# Fitting a nanobody to a carrier domain

A methionine stands out from the helical surface of our target, a carrier domain-containing protein from Alphaproteobacteria. Beside it sits a serine, with nonpolar and acidic side chains nearby.

The target: MVGDGIDVETAVRGVLGDVLGLGDARTAALEPGTPLFGAMPELDSMAVAGLLTELEDRLGIIIDDDEVDGELLESFGALVAFAKAKVAKAA

The starting binder, a nanobody: QLQLVESGGGLVQAGGSMRLSCAASGSLIGYVVGWHRQAPGKQRELVAAIFLKLESYDDSVKGRFTISRDNTKNTVYLQMNSLKVEDTAVYYCARAHRSSPSELYWGQGTQVTVSS

The predicted pose of the binder on its target:
Amino acid sequence: MVGDGIDVETAVRGVLGDVLGLGDARTAALEPGTPLFGAMPELDSMAVAGLLTELEDRLGIIIDDDEVDGELLESFGALVAFAKAKVAKAA
Amino acid sequence: QLQLVESGGGLVQAGGSMRLSCAASGSLIGYVVGWHRQAPGKQRELVAAIFLKLESYDDSVKGRFTISRDNTKNTVYLQMNSLKVEDTAVYYCARAHRSSPSELYWGQGTQVTVSS
């Protein structure tokens, strides 16, 4: 059972911090408008693969290859919204 | 067993262009594929990577290098334009499945030498 909204955003924030090695301050500073892929040098194409795998593991979801594009990685908010939708479908 | 074969390296004048190829013995669909380079006395570094529709580049090569993939040929390319002497290195192709992104399989490498 997945908590409503709060667990998903917290999980996504944690995954980004862990995968990218951001540290506590930078992880806490993530906001819905924070741009991700193309804006963060830590988030290269290899890091995206690790991010998606870790999201699947922590949230119990499956992310299909055809769902992965620049839209879901555009911003922190976009990634959280995507993850919330996937968690809702898995329930 | 997977094989990755790099080709296209050699000697080129500064300002010139070169295209490297990485031919895989099996499908690259679902894999992260990257070009890495190792200059004398330096650590191997990621230069460019491609995963699905997403490309990424080290800042030192942005705007000059382009990574691309032809899934029908199981081949990944690195187009290198406006080459500089500091681009001189052995270039390695590597791949990893998205589920195990730290488990890289490496090619043998191809030498790129940029002369002034």

Every structure and change in binding here is computed, and none has been measured. Numbering runs sequentially along each chain, without an antibody scheme. Substitutions are always in the binder, and each mutant is built from the running best and compared with it.

## CDR2 and the helical face

Binder F51, in CDR2, rests against target S45, V48 and A49. Does F51R push affinity up or down?

Far down, by prediction, and no reliable bound arrangement emerges. Arginine probably pays heavily to bring a charge onto this largely nonpolar patch.

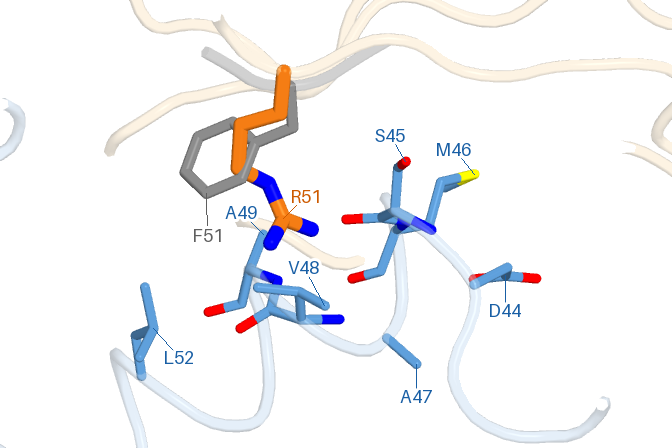
F51R laid onto the earlier pose near target S45, V48 and A49, with the old side chain gray, the new one orange and target residues blue. In every panel, a dashed line is a polar contact in that particular model; some don't hold up in repeat predictions, and the text doesn't count them.

Binder E55 only grazes target F37 and S45. Where would you sort E55I: stronger binder, weaker binder or no change?

Stronger, the model says, and we keep it. Isoleucine is just as peripheral, so contacts don't explain the gain, though shedding negative charge near an acidic target may help.

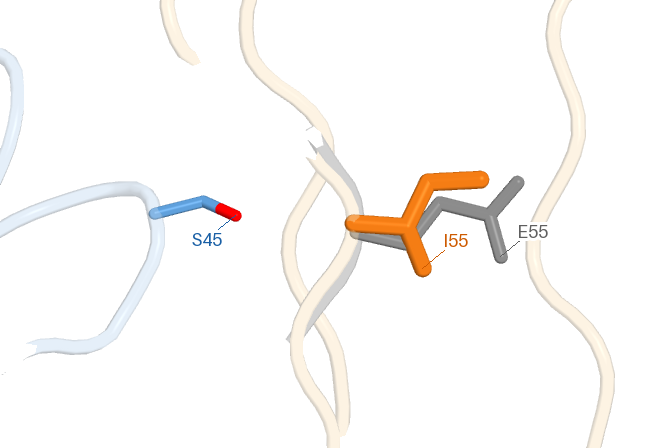
E55I beside target S45.

Binder F51 now touches target L52 as well as S45, V48 and A49. Does F51Y improve binding or spoil it?

It improves predicted binding and is carried forward. Tyrosine keeps all but the target L52 contact, while binder R98 meets target A49 and loses a salt bridge to target D65. The ring presumably preserves the nonpolar fit, but the source of the gain is unclear.

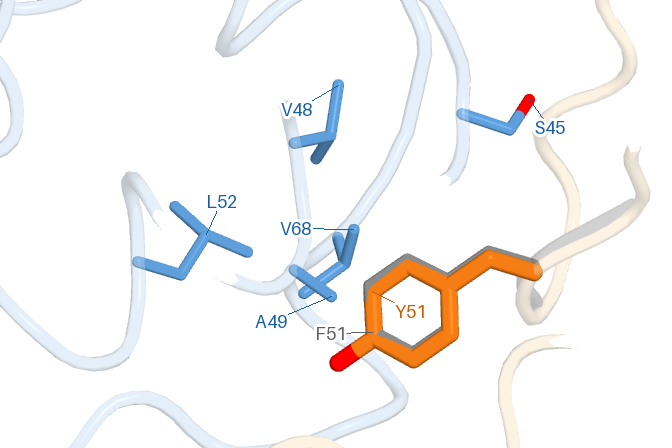
F51Y among target S45, V48, A49 and L52.

Binder G30, in CDR1, brushes target D65, and binder A49, in CDR2, skims target S45 and M46. Which way does G30N+A49V move affinity?

Down, in the calculation. The valine's backbone hydrogen-bonds to target S45, but binder L54 and S56 lose their backbone bonds to it, and binder L46 leaves target M46. The branched side chain may displace its neighbours, although neither substitution is tested alone.

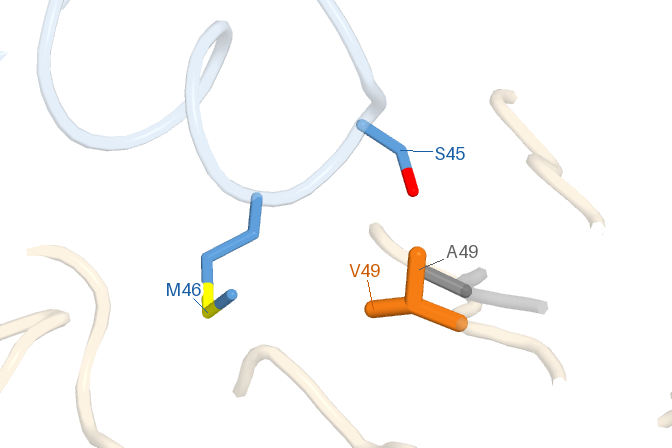
A49V beside target S45 and M46.

## The loops facing the acidic patch

Binder G30 still has little contact with target D65, as does S99, in CDR3, with target T53. Is G30S+S99R stronger, weaker or unchanged?

Stronger, by prediction, and both substitutions join the running best. Binder S30 and Y51 now hydrogen-bond to target D65, while R99 forms a salt bridge with target E56 and a hydrogen bond to the target I63 backbone. Both new side chains plausibly suit this acidic patch, so the credit cannot be divided.

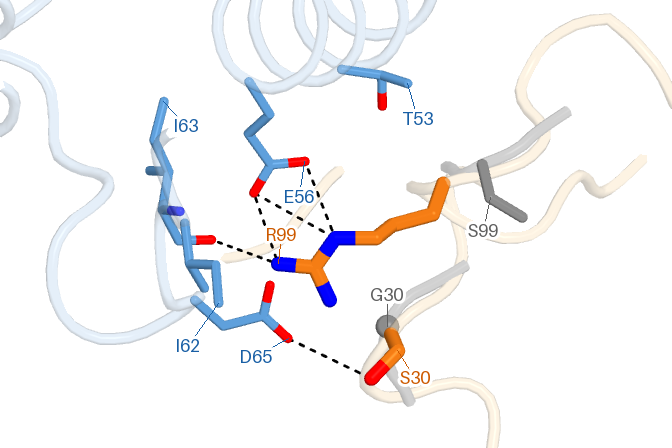
G30S+S99R near target T53, E56, I63 and D65.

Binder S30 bonds to target D65, while binder R98 touches target L52, pairs with E56 and hydrogen-bonds with T53 and I63. Does S30K+R98M help or harm?

It greatly harms modelled binding, leaving no trustworthy complex. Methionine cannot reproduce arginine's polar bonds, a likely cause, though lysine may also fit poorly.

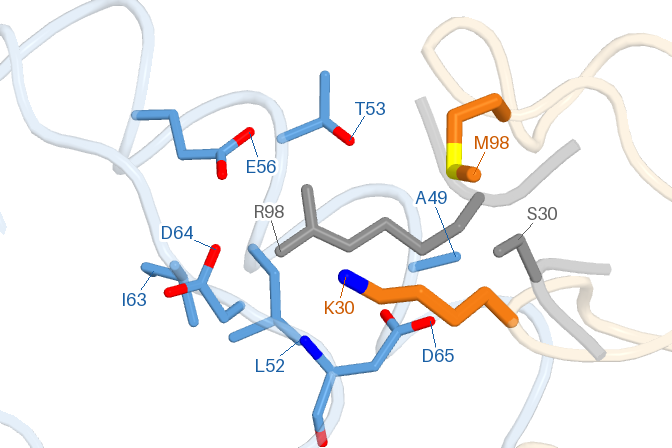
S30K+R98M laid onto the earlier pose near target L52, E56, I63 and D65.

Binder L52, in CDR2, leans on target D65 and V68. Would you expect L52A to raise or lower affinity?

Neither, it seems, in the model, so leucine stays. Alanine still reaches target V68, binder Y51 settles against target D65 and V68, and binder K53 meets target D69. These gains may offset contacts lost here and elsewhere.

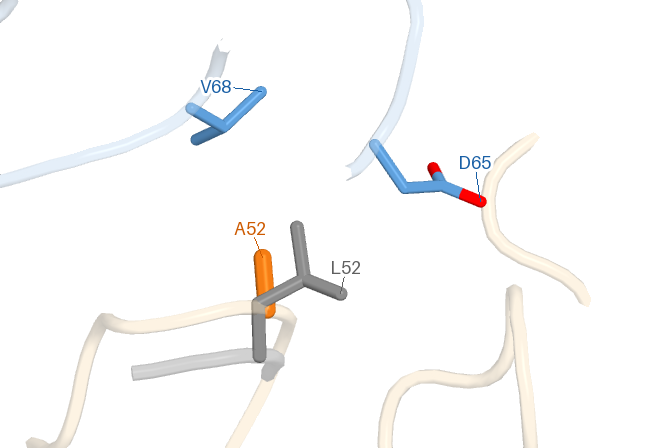
L52A beside target D65 and V68.

Binder L54 lies against target F37 and V48, its backbone bonded to S45, while binder R99 holds target E56 and I63. Does L54N+R99Y belong with the stronger, weaker or unchanged binders?

The weaker, by a large predicted margin, with no dependable placement. Asparagine gives up nonpolar surface and tyrosine gives up positive charge, and either loss could be responsible.

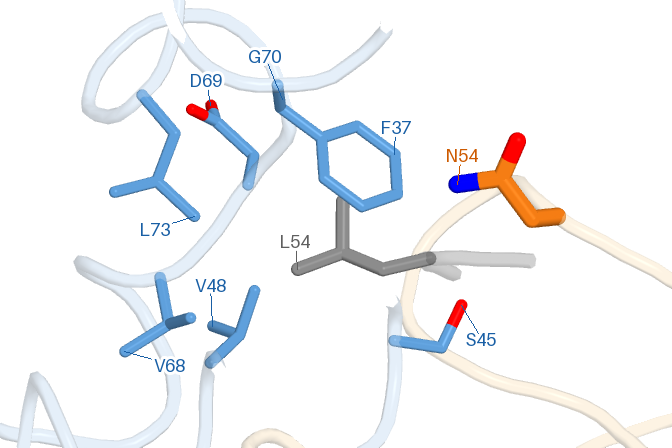
L54N near target F37, S45 and V48.

## Around the rim and across the helical face

Binder I29, in CDR1, makes only glancing contact with target D65. Does I29L improve binding or spoil it?

It seems to do neither in the prediction, and is not kept. Leucine finds no lasting partner, which probably explains the indifference.

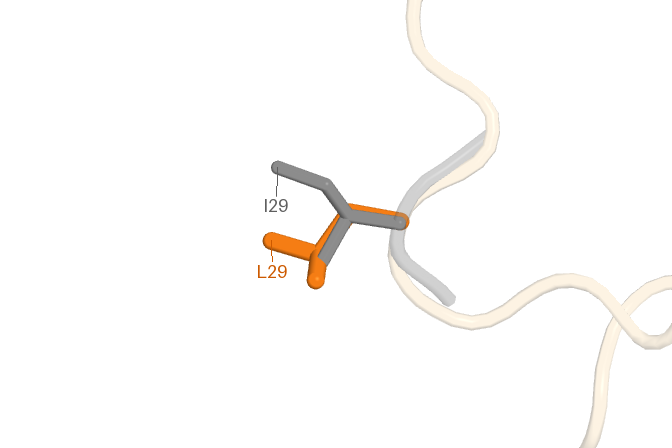
I29L, with no target residue close enough to draw.

Binder S56, in CDR2, touches target F37 and D44 and hydrogen-bonds with S45, while binder R99 engages target E56 and I63. Does S56D+R99K send affinity up or down?

Sharply down, as computed. Aspartate keeps some bonding to target S45 but puts negative charge beside target D44, and binder L46 loses contact with target D44 and M46. Lysine retains the salt bridge without the backbone bond. Repulsion is the likelier culprit, although the pair cannot prove it.

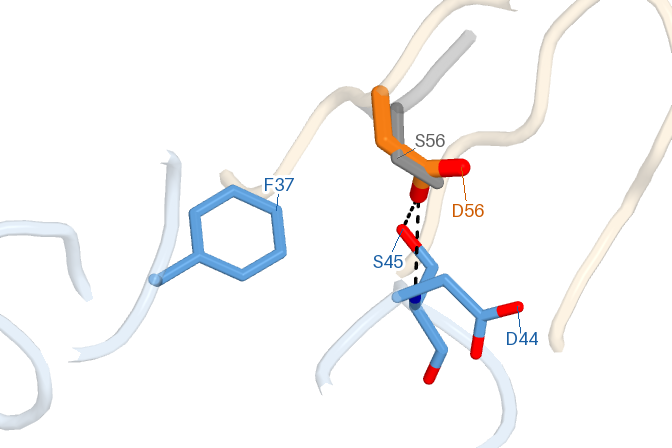
S56D beside target F37, D44 and S45.

Binder Y51 covers target V48 and hydrogen-bonds to D65. Which bin takes Y51S: stronger, weaker or no change?

Much weaker, the model predicts, and it cannot place the binder with confidence. Serine retains a hydroxyl, which suggests that the missing nonpolar bulk is what matters.

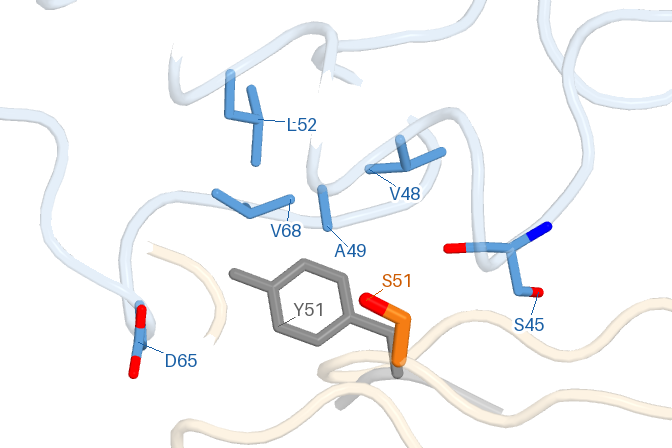
Y51S near target V48, A49 and D65.

Binder P101, in CDR3, sits against target A49 and G50. Is P101Q a help or a hindrance?

A hindrance to predicted binding. Glutamine still touches target A49 and adds a hydrogen bond to the target M46 backbone, but leaves G50. Binder Y51 also loses its bond to target D65. Proline's compact, rigid ring may shape the loop in a way the new bond cannot replace.

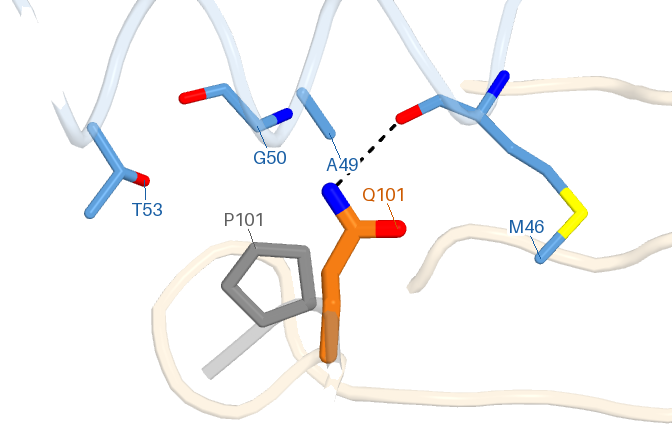
P101Q near target M46, A49 and G50.

## Where CDR2 and CDR3 meet the target

Recall that binder Y51 contacts target V48 and D65, and binder R99 bonds to target E56 and I63. Does affinity rise or fall with Y51L+R99K?

It rises in the model, giving a new running best. Leucine nestles against target V48 and A49, and lysine keeps both of arginine's partners. Binder R98 leaves target L52 and switches its salt bridge from E56 to D65, while binder P101 reaches target T53. Neither substitution earns sole credit, but position 51 apparently needs no aromatic ring.

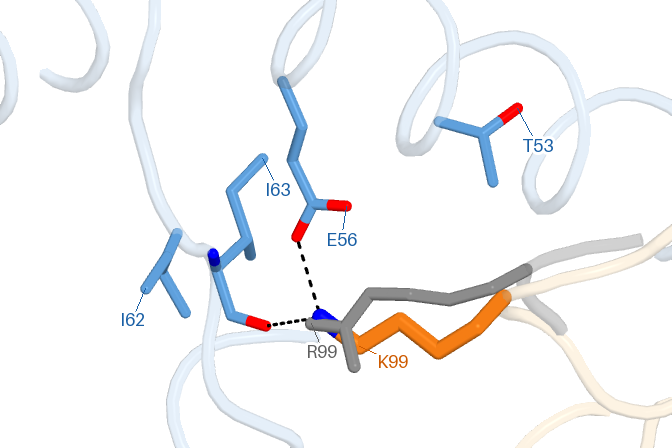
R99K near target E56 and I63.

With binder L51 against target V48 and A49, is L51N stronger, weaker or the same?

Far weaker, by prediction, with no convincing complex. Asparagine is close to leucine in size, so polarity is the likely problem. A need for nonpolar bulk would also explain the arginine and serine results.

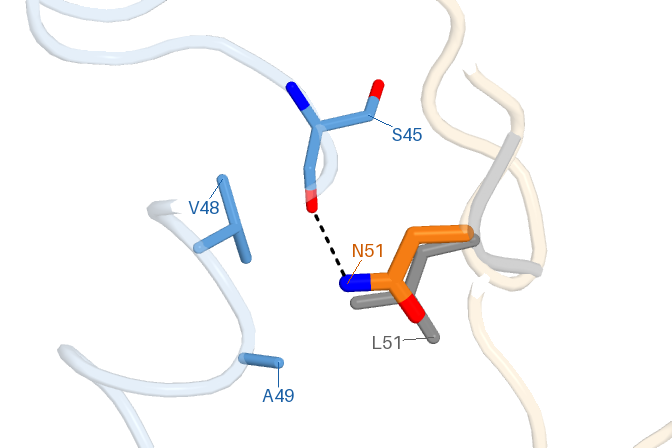
L51N beside target S45, V48 and A49.

## CDR1 and CDR3

Binder S30 hydrogen-bonds to target D65, and binder R98 holds both that aspartate and the target I63 backbone. Does S30P+R98L improve binding or spoil it?

It badly spoils computed binding, and the binder's placement becomes uncertain. Neither new side chain can donate a hydrogen bond, so target D65 probably loses its partners, though we cannot apportion the blame.

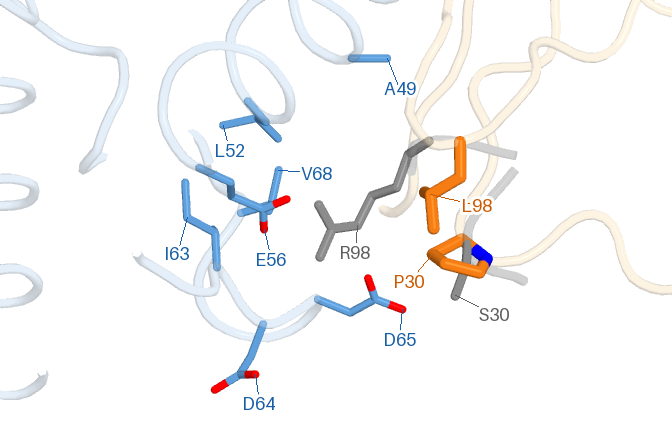
S30P+R98L laid onto the earlier pose near target E56, I63 and D65.

Binder I29 now has no consistent contact with the target. Does I29S push affinity up or down?

Neither direction, it seems, by prediction, and isoleucine stays. Serine finds no regular partner either. Together with the leucine result, this suggests a tolerant position.

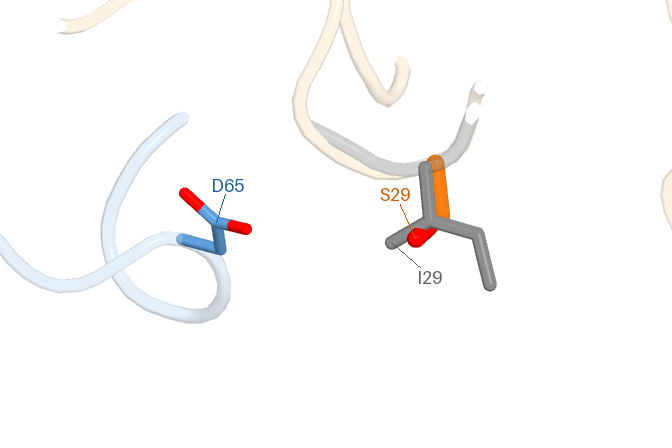
I29S near target D65.

Binder K99 bonds to target E56 and I63, while binder L104, also in CDR3, rests on target M46. How would you sort K99V+L104R: stronger, weaker or no change?

Much weaker, as modelled, with no credible bound structure. The pair removes a charge from an acidic patch and adds one beside a methionine, and either could do the damage.

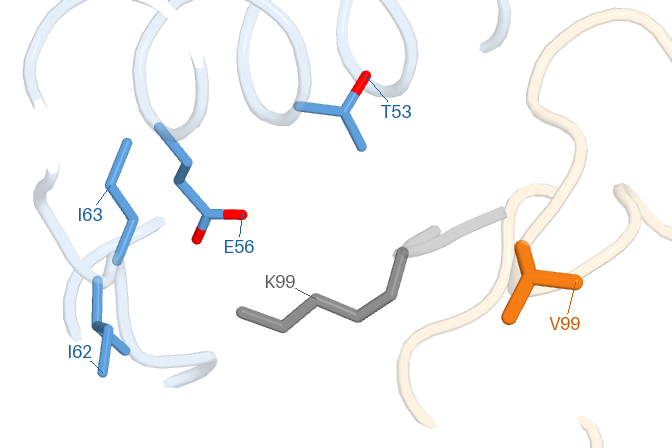
K99V laid onto the earlier pose near target E56 and I63.

## The whole interface

The best design overall carries G30S+F51L+E55I+S99K. It is predicted to bind far better than the start, with a confidently modelled interface.

Its sequence: QLQLVESGGGLVQAGGSMRLSCAASGSLISYVVGWHRQAPGKQRELVAAILLKLISYDDSVKGRFTISRDNTKNTVYLQMNSLKVEDTAVYYCARAHRKSPSELYWGQGTQVTVSS

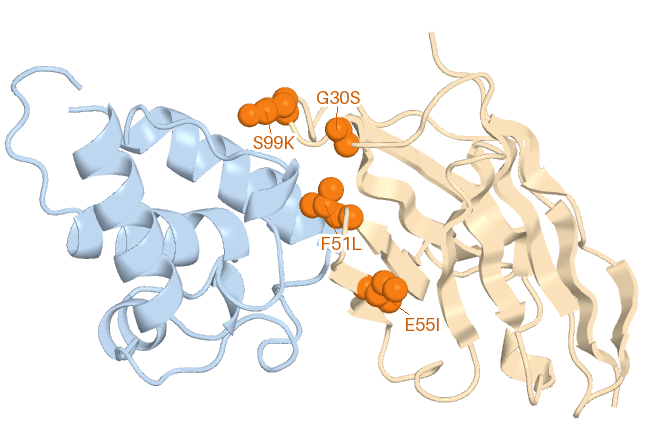
The final complex, with the target pale blue, the binder pale orange and side chains that differ from the start as orange spheres.

So what does this target want? The predictions favor nonpolar cover for its helical face: leucine or an aromatic residue at binder position 51 over target V48, binder L54 against target F37 and V48, and binder P101 over target A49 and G50. Binder V32, L46 and L104 surround target M46, while the CDR2 backbone and a small, neutral S56 hydrogen-bond with target S45.

Toward target E56, I63 and D65, they favor serine at binder position 30 and positive side chains at 98 and 99, though this evidence comes from paired substitutions. Isoleucine is preferred to glutamate at binder position 55, and positions 29 and 52 tolerate the changes tried. The predictions argue against small polar or charged residues at 51, an acid beside target D44, and removing CDR3's positive charges at 98 and 99.